# Antibody Fv design against a Spiruromorpha nuclear receptor protein

The target was a nuclear receptor domain-containing protein from Spiruromorpha, possibly a single domain of it.

Target sequence: MDNSISPNGTTSATTSPNDTTDFCVVCGDKAIGKHYGAVACNGCKGFFRRSKFYFSVWQNLQYTCRFSKQCNIDKDHRNACRYCRFQKCLADGMKPEG

Starting Fv: VH: QVKLVESGGGVVQPGRSLRLSCEASGFTSEDSHTHWVRQAPGKGLEWVAVIDYEGDIEYYADSVKGRFTISRDNSKNTVFMQMDSLRAEDTAVYYCHRLEDDEDRIESYWGQGTLVTVSS VL: DIQMTQSPSTLSASVGDRVTITCRASQSIRKSLAWYQQKAGKAPKLLIYKASSLESGVPSRFSGSGSETDFTLTISSLQPDDVATYYCQQSYSPPYTFGQGTKVEIK

Folding the sequences together gives this model.
């Protein structure tokens, strides 16, 4: 019996300060909170942080899309193209100064 | 414990090939960039190449472009550099270098180097 | 390619002296410059990245400054452990070129 959407609308109050019921704006995975200005999952938070760091040190590098720069970024495919994932992080409001 | 170990150096004749390896342990395997830097005996440092974790980013110094190919095998946590058409000026100690960014600290890691000698 | 020119090539100083090494880029690299220390027979060690950010575990007597084309590494009080060759490297555009090095000695 699935009780995640009971008739009284109650799910348990958030039990962790870092849990949210929202979904990552980048890939749609379960979000862990607002990070770098956007609601993000732990995966996209970490990916954006590392990308921001490396590009801030080693400039004029770019990820390369092996396709048409329009890859679908969801929780099952987000690792298939780091170019499109990073562009979507930026487009969906993630900001380096976080 | 974070560690980089280069291997595959040796003495070869001009025109021959070698493959260098840079094996990493203790690193986060996602999103790290690995650089090759070389140093000819008694000379300064020269940047050679870079690859990211997925191989989406590859750049080479002009002196090696077309002859050297950087690659990686993430199942072995290893970056390779295939060196073809070797020349005497490629004689050097070859280092691999990585930066790690954990939210709490930034650290630079170098291997101890592997010597490539190209001579007839 | 961006050329990096270090000055001086060799520097002799006494323990406790303030030591200054300069690095000039052939074009603006903003603040995308790193400083490395290399002791004889060892791999290089990062000291400073992004012109002025001190790497973890580096003594506070090391500092970096500058932007655009002119950069400085300073050792506020030279110690015997600082005998090494120092390299700058631009991280602005590949190829990520190094300066030719500055050898620091104790006289």
């Amino acid at each position: 019996m699935d009780n995640s959407i009971s008739p009284n609308g109650t799910t348990s109050a958030t039990t962790s300060p870092n849990d949210t019921t929202d979904f990552c704006v980048v890939c749609g995975d379960k979000a862990i909170g607002k990070h770098y200005g956007a609601v993000a999952c732990n995966g996209c938070k970490g990916f954006f942080r590392r990308s921001k760091f490396y590009f801030s040190v080693w400039q004029n590098l770019q990820y390369t899309c092996r396709f048409s720069k329009q890859c679908n970024i969801d929780k099952d495919h987000r690792n298939a193209c780091r170019y499109c994932r990073f562009q979507k992080c930026l487009a969906d409001g993630m900001k380096p100064e976080g | 414990q974070v560690k980089l170990v280069e291997s595959g150096g040796g003495v070869v004749q001009p025109g021959r090939s070698l493959r260098l390896s840079c094996e990493a342990s203790g690193f986060t395997s996602e999103d790290s960039h690995t650089h090759w830097v070389r140093q000819a005996p008694g000379k300064g440092l020269e940047w050679v190449a870079v690859i990211d974790y997925e191989g989406d980013i590859e750049y080479y110094a002009d002196s090696v472009k077309g002859r050297f190919t950087i690659s990686r095998d993430n199942s072995k946590n290893t970056v390779f550099m295939q060196m073809d058409s070797l020349r005497a000026e490629d004689t050097a100690v070859y280092y691999c270098h990585r930066l790690e960014d954990d939210e709490d600290r930034i650290e630079s890691y170098w291997g101890q180097g592997t010597l490539v000698t190209v001579s007839s | 390619d961006i050329q990096m020119t270090q000055s001086p090539s060799t520097l002799s100083a006494s323990v406790g002296d303030r030591v200054t090494i300069t690095c000039r880029a052939s074009q603006s690299i903003r603040k995308s410059l790193a400083w490395y220390q290399q002791k004889a027979g060892k791999a290089p060690k990062l000291l400073i990245y992004k012109a002025s950010s001190l790497e973890s575990g580096v003594p506070s007597r090391f500092s970096g400054s500058g932007s655009e084309t002119d950069f400085t590494l300073t050792i506020s009080s030279l110690q015997p452990d600082d005998v090494a060759t120092y390299y700058c490297q631009q991280s602005y555009s590949p190829p990520y070129t190094f300066g030719q090095g500055t050898k620091v000695e104790i006289k």

All structures and outcomes here were computed, not measured. Binder residues carry H: or L: for the heavy or light chain and are numbered sequentially along each; target residues have no prefix.

The starting design sat across a helical stretch of the target and the loop that follows. Acidic heavy-chain residues paired with Lys45, Arg49, Arg50, Arg66 and Arg82, while CDR-H3 lay against Phe53 and Val57. Both chains surrounded Trp58, CDR-L3 hydrogen-bonded along Val57 to Asn60, and CDR-H2 covered Leu61 to Thr64. Each candidate was compared with the parent, the best design up to that point.

## 1. Glutamate in place of H:Asp101

This CDR-H3 aspartate formed a salt bridge and a backbone hydrogen bond with Arg49 and rested against Phe53. Should glutamate be adopted, the target is predicted to be held about equally tightly, so the parent stayed. The salt bridge and Phe53 contact survived, suggesting that either acid could reach Arg49.

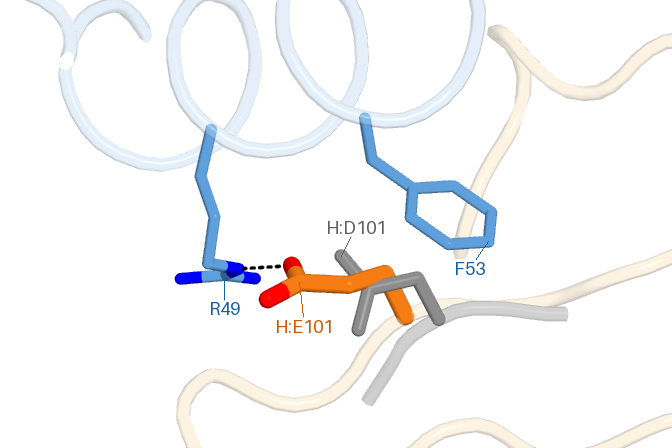
Glutamate in place of H:Asp101 near Arg49 and Phe53, with the old side chain gray, the new one orange and target residues blue. The close-ups each come from a single predicted structure, whose polar contacts are dashed; only those that persist from model to model count as bonds in the text.

## 2. Phenylalanine in place of H:Ser32

The serine, in CDR-H1, only grazed Tyr54. If phenylalanine is tested, it should come out behind the parent. The complex could not be modelled reliably; the ring may have been too bulky for this position.

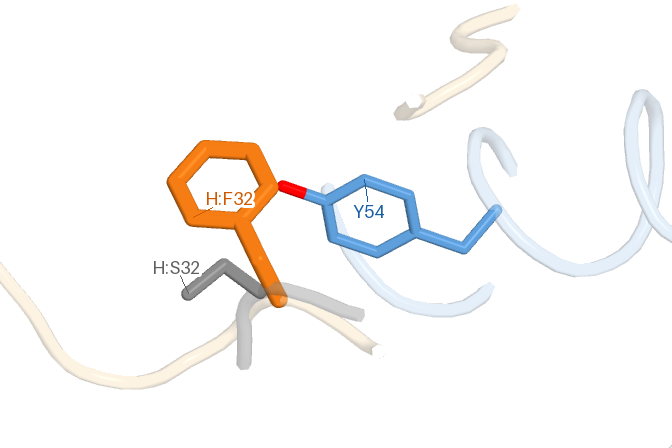
Phenylalanine in place of H:Ser32 near Tyr54, laid onto the parent's pose.

## 3. Tryptophan in place of H:Asp56, aspartate in place of L:Ser32

In CDR-H2, H:Asp56 touched Tyr63, made a backbone hydrogen bond with Thr64 and paired with Arg66. L:Ser32, in CDR-L1, hydrogen-bonded to Gln59. There was reason to expect weaker binding from the pair. No dependable pose emerged, and either the loss of one charge or the addition of another could have been responsible.

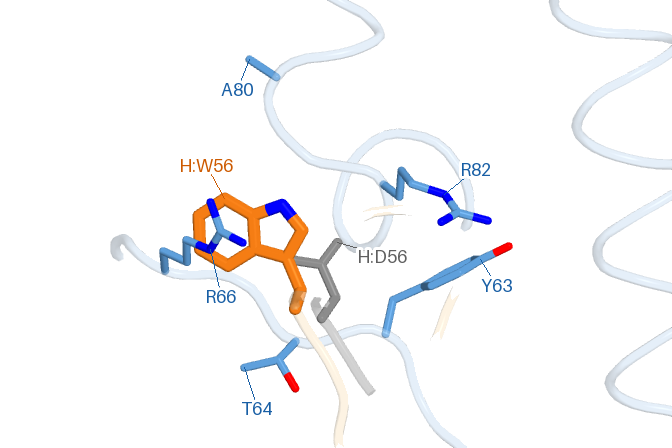
Tryptophan in place of H:Asp56 near Tyr63, Thr64, Arg66 and Arg82, laid onto the parent's pose.

## 4. Glutamine in place of H:Asp31, valine in place of H:Ile106

H:Asp31 in CDR-H1 bridged Arg50 and Arg82, and H:Ile106 in CDR-H3 leaned on Phe53. Predicted affinity turned out essentially unchanged, and the parent was kept. Glutamine gave up both salt bridges but made a backbone hydrogen bond with Tyr54, while valine still reached Phe53. New packing elsewhere, including H:Tyr53 against Arg82, may have compensated.

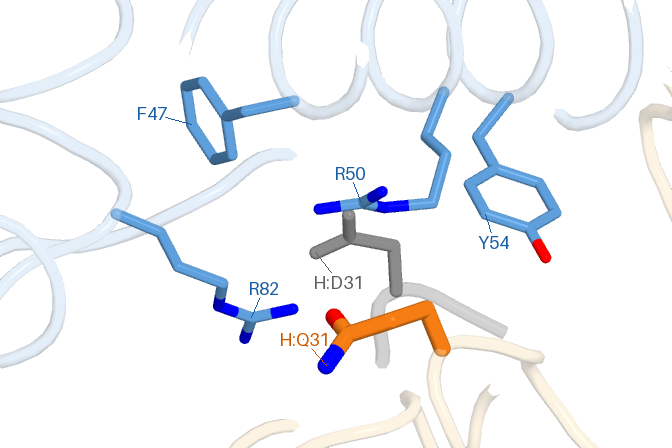
Glutamine in place of H:Asp31, with Phe47, Arg50, Tyr54 and Arg82.

## 5. Leucine in place of H:Ser32

This candidate returned to the serine at the edge of Tyr54. Its modelled grip on the target was looser than the parent's, and its placement was uncertain. Aromatic and aliphatic replacements had now both lost ground, suggesting that the position suited something small or polar.

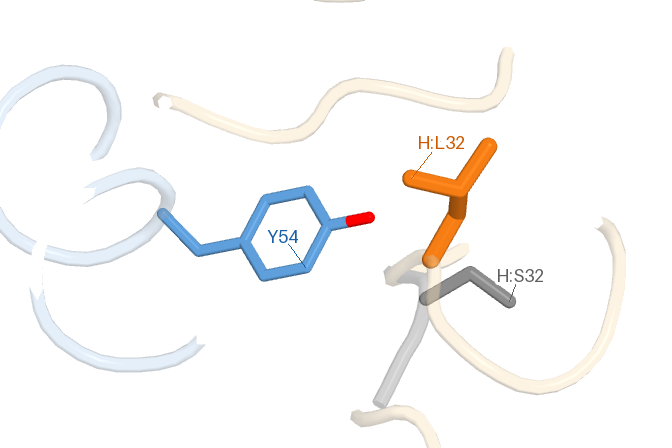
Leucine in place of H:Ser32 near Tyr54, laid onto the parent's pose.

## 6. Glutamate in place of H:Asp101, serine in place of L:Tyr96

H:Asp101 paired with Arg49. L:Tyr96, in CDR-L3, lay against Trp58 and Leu61 and hydrogen-bonded to the Gln59 backbone. Should both substitutions be adopted, the target is expected to be held more weakly. No trustworthy pose was found. Since glutamate alone had been neutral, suspicion fell on serine, which is too short to fill the tyrosine's space.

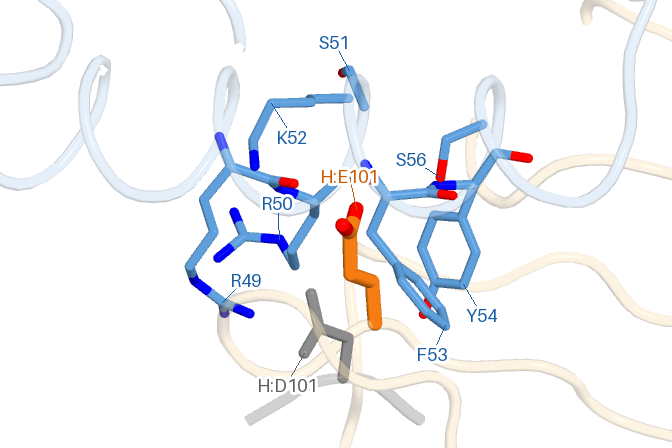
Glutamate in place of H:Asp101 near Arg49, Phe53 and Tyr54, laid onto the parent's pose.

## 7. Asparagine in place of L:Ser32, phenylalanine in place of L:Tyr96

Both original residues hydrogen-bonded to Gln59, and the tyrosine also touched Trp58 and Leu61. If this candidate is tested, it should trail the parent. Its pose was unresolved. Phenylalanine keeps the ring but lacks the hydroxyl, a plausible cost, though the two substitutions could not be separated.

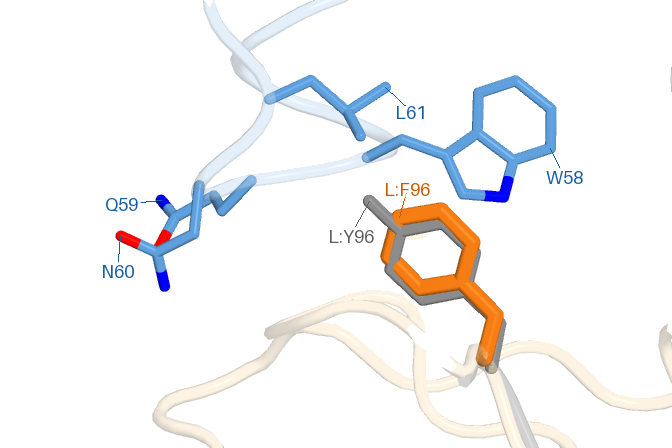
Phenylalanine in place of L:Tyr96, with Trp58, Gln59, Asn60 and Leu61.

## 8. Serine in place of H:Asp101, phenylalanine in place of L:Pro94

The aspartate engaged Arg49 and Phe53, while the CDR-L3 proline sat against Asn60 and Leu61. There was reason to expect that the pair would weaken binding. The model gave no firm placement. Serine cannot form a salt bridge, and removing proline may have loosened the loop; either could have mattered.

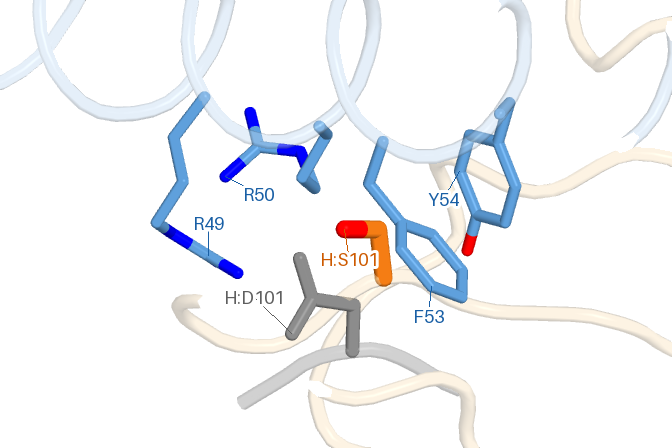
Serine in place of H:Asp101 near Arg49 and Phe53, laid onto the parent's pose.

## 9. Glutamate in place of H:Asp101, asparagine in place of L:Ser93

H:Asp101 was paired with Arg49, and L:Ser93 in CDR-L3 merely brushed Gln59 and Asn60. Computed affinity turned out higher, and this candidate became the parent. Asparagine hydrogen-bonded to Asn60, while glutamate kept the salt bridge and added a backbone hydrogen bond with Tyr54. As glutamate alone had been neutral, the gain probably came from the amide's longer reach or from the combination.

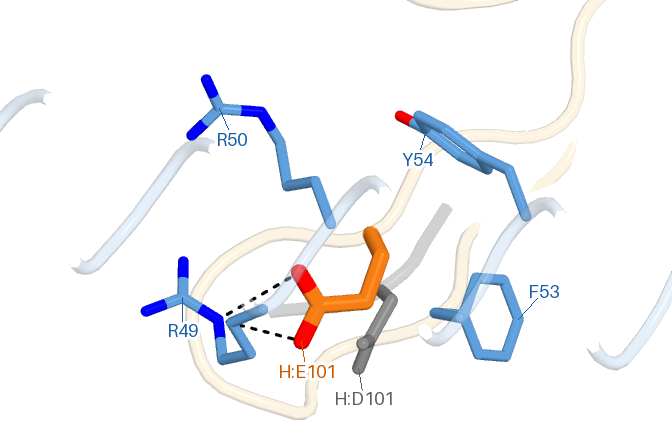
Glutamate in place of H:Asp101, with Arg49, Arg50, Phe53 and Tyr54.

## 10. Leucine in place of H:Asp52

This CDR-H2 aspartate had paired with Arg82 at the start but had no lasting target contact in the new parent. The leucine candidate's predicted grip was far tighter, and it was carried forward. Leucine packed against Tyr63, and neighboring H:Ile57 gained contact with Phe55. An unpaired charge beside aromatic rings had probably been costly, whereas leucine could be buried there favorably.

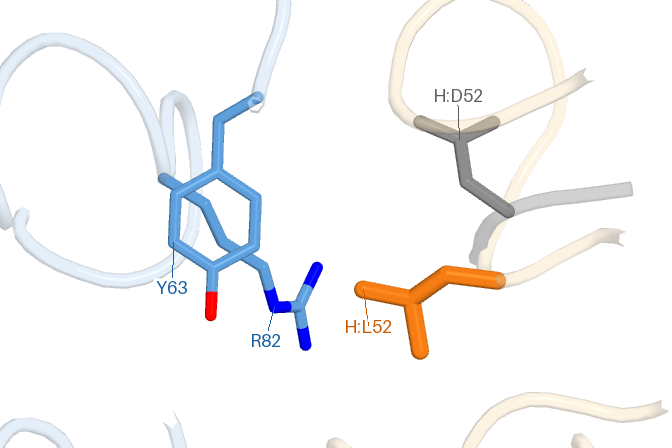
Leucine in place of H:Asp52, with Tyr63 and Arg82.

## 11. Tyrosine in place of H:Leu52, threonine in place of L:Ser91

The leucine touched Tyr63. L:Ser91, in CDR-L3, lay against Trp58 and hydrogen-bonded to the backbones of Val57 and Gln59. Should both be adopted, the target is predicted to be held far more weakly. No reliable pose was obtained. Both substitutions added bulk, so crowding at either site was plausible.

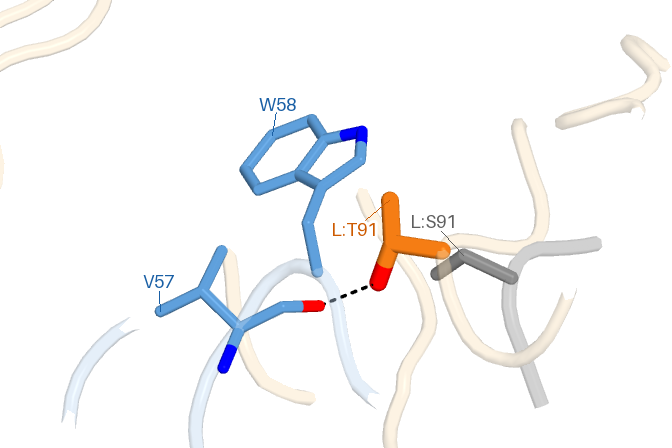
Threonine in place of L:Ser91, with Val57 and Trp58.

## 12. Isoleucine in place of H:His33, asparagine in place of L:Ser32

The CDR-H1 histidine made only glancing contact with Tyr54, Phe55, Trp58 and Leu61, and the serine hydrogen-bonded to Gln59. If tested, this candidate should come out ahead, and it became the parent. Isoleucine packed against Tyr54 and Trp58, and asparagine traded the hydrogen bond for packing on Gln59. H:Leu52 also reached Tyr54, and H:Tyr53 reached Phe47. Better nonpolar coverage was a likely reason, though neither substitution was tried alone.

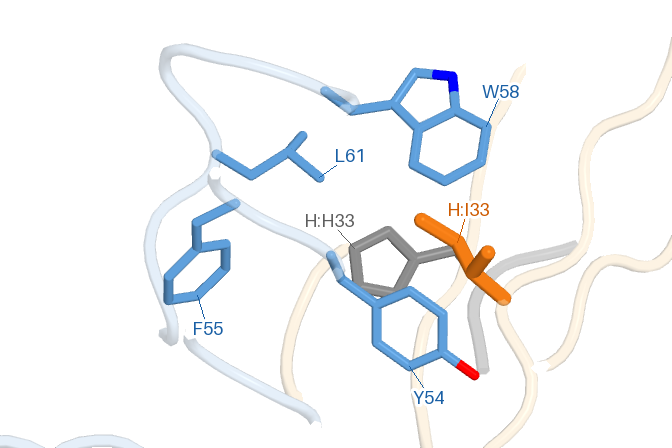
Isoleucine in place of H:His33, with Tyr54, Phe55, Trp58 and Leu61.

## 13. Tyrosine in place of L:Ser91

The serine still touched Trp58 and bonded to the Val57 and Gln59 backbones. There was reason to expect much weaker binding with tyrosine. The ring packed against Val57 and Trp58, but both hydrogen bonds disappeared. A small side chain was probably needed for the two loops to approach closely.

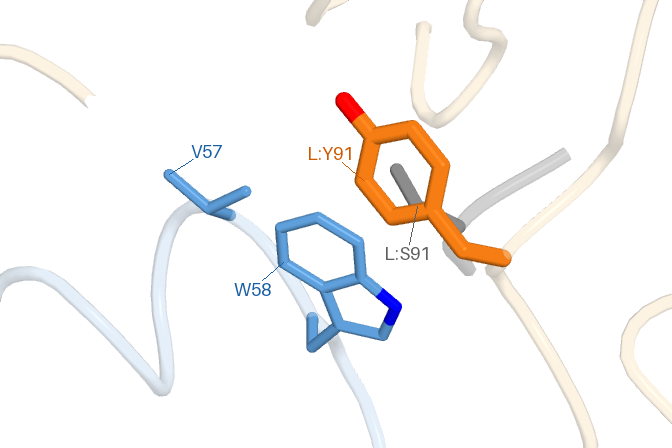
Tyrosine in place of L:Ser91, with Val57 and Trp58.

## 14. Glutamate in place of H:Gly55

This CDR-H2 glycine had no consistent contact with the target. Predicted affinity with glutamate turned out far lower. A salt bridge formed with Arg66, but H:Leu52 lost Tyr63, and H:Glu54 and H:Asp56 lost bonds to Arg82. Glycine may have allowed a turn that positioned those neighbors.

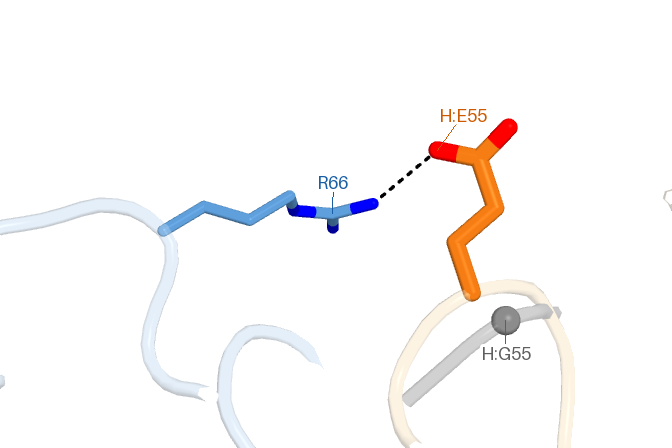
Glutamate in place of H:Gly55, with Arg66.

## 15. Aspartate in place of H:Tyr53, methionine in place of H:Ile57

In CDR-H2, the tyrosine lay against Phe47, Tyr63 and Arg82, and the isoleucine against Phe55, Leu61, Gln62 and Tyr63. The candidate's modelled grip was much looser than the parent's. Both new residues only skimmed the target, and H:Asp56 lost its backbone bond with Thr64. The loop's nonpolar packing appeared to have largely come apart.

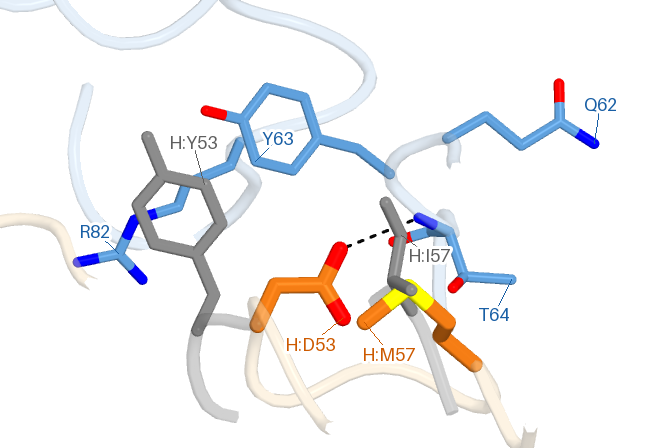
Aspartate in place of H:Tyr53 and methionine in place of H:Ile57 near Gln62, Tyr63, Thr64 and Arg82, with the parent laid onto the new pose.

## 16. Glycine in place of H:Asp104, histidine in place of L:Pro95

The CDR-H3 aspartate lightly touched Arg49 and Phe53, and the CDR-L3 proline had no stable target contact. Should both be adopted, the target is expected to be held far more weakly. Neither new residue engaged the target, but the pose shifted and H:His35 left Trp58. Local contacts did not explain this; altered loop shape was one possibility.

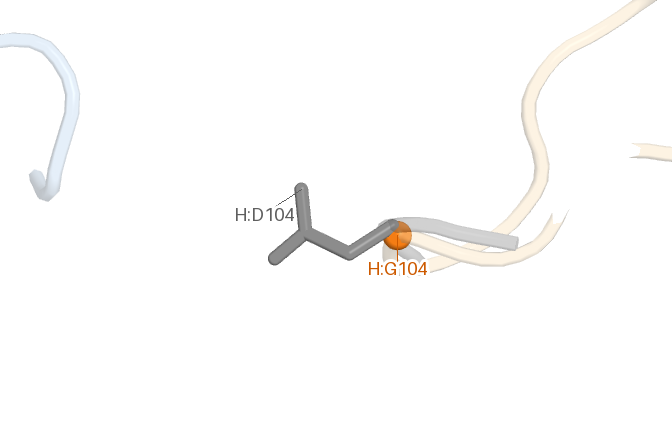
Glycine in place of H:Asp104, with the parent laid onto the new pose and no target residue near enough to draw.

## 17. Aspartate in place of H:Tyr53

Here the tyrosine contacting Phe47, Tyr63 and Arg82 was replaced by itself. If tested, this candidate should fall far behind the parent. Aspartate touched Tyr63 and Arg82 but not Phe47, and H:Leu52 lost Tyr54. This substitution was thus enough for a large loss without the methionine of candidate 15, suggesting that the site favored a ring over an acid despite the nearby arginine.

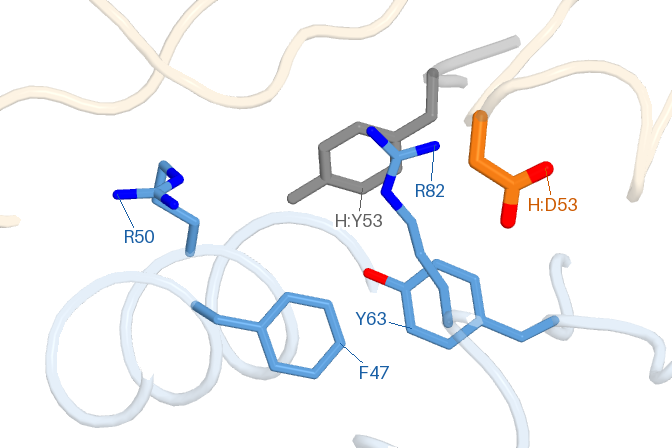
Aspartate in place of H:Tyr53, with Phe47, Arg50, Tyr63 and Arg82.

## 18. Lysine in place of L:Arg30

This CDR-L1 arginine had only a faint contact with Gln59. There was reason to expect binding neither stronger nor weaker with lysine, and the parent was retained. Lysine made no persistent contact, consistent with a peripheral position that accepted either basic residue.

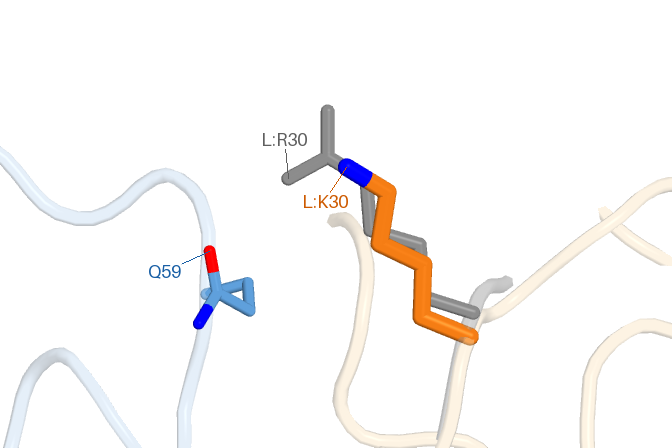
Lysine in place of L:Arg30, with Gln59.

## The resulting design

Candidate 12 was the best overall, with a confidently modelled interface and far stronger predicted binding than the start. It carried H:Ile33, H:Leu52, H:Glu101, L:Asn32 and L:Asn93.

Final Fv: VH: QVKLVESGGGVVQPGRSLRLSCEASGFTSEDSITHWVRQAPGKGLEWVAVILYEGDIEYYADSVKGRFTISRDNSKNTVFMQMDSLRAEDTAVYYCHRLEEDEDRIESYWGQGTLVTVSS VL: DIQMTQSPSTLSASVGDRVTITCRASQSIRKNLAWYQQKAGKAPKLLIYKASSLESGVPSRFSGSGSETDFTLTISSLQPDDVATYYCQQSYNPPYTFGQGTKVEIK

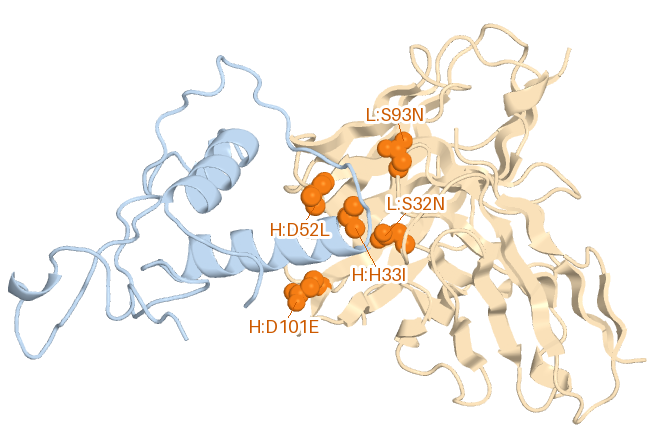
The whole final complex, with the target pale blue, the binder pale orange and side chains that differ from the start as orange spheres.

## What the predictions favored

The predictions favored nonpolar cover for the target's aromatic surface: H:Ile33 on Tyr54 and Trp58, H:Leu52 on Tyr54 and Tyr63, H:Tyr53 on Phe47 and Tyr63, and H:Ile57 on Phe55 and Leu61. H:Leu99 and H:Ile106 added packing around Trp58. Acids suited positions with an arginine partner, namely H:Glu101 with Arg49, H:Asp31 with Arg50, and H:Glu54 and H:Asp56 with Arg82, although H:Asp31 appeared replaceable in the starting design.

Along the Val57 to Asn60 stretch, the models favored close hydrogen bonding from a small L:Ser91, the amide of L:Asn93 and the hydroxyl of L:Tyr96, whose ring also met Trp58 and Leu61.

They argued against bulky residues in place of H:Ser32 or L:Ser91, and against acids in place of H:Leu52, H:Tyr53 or H:Gly55. Candidates that removed either CDR-L3 proline also fared worse, though each carried a second substitution. A new salt bridge or ring contact was not predicted to help when it displaced the contacts around it.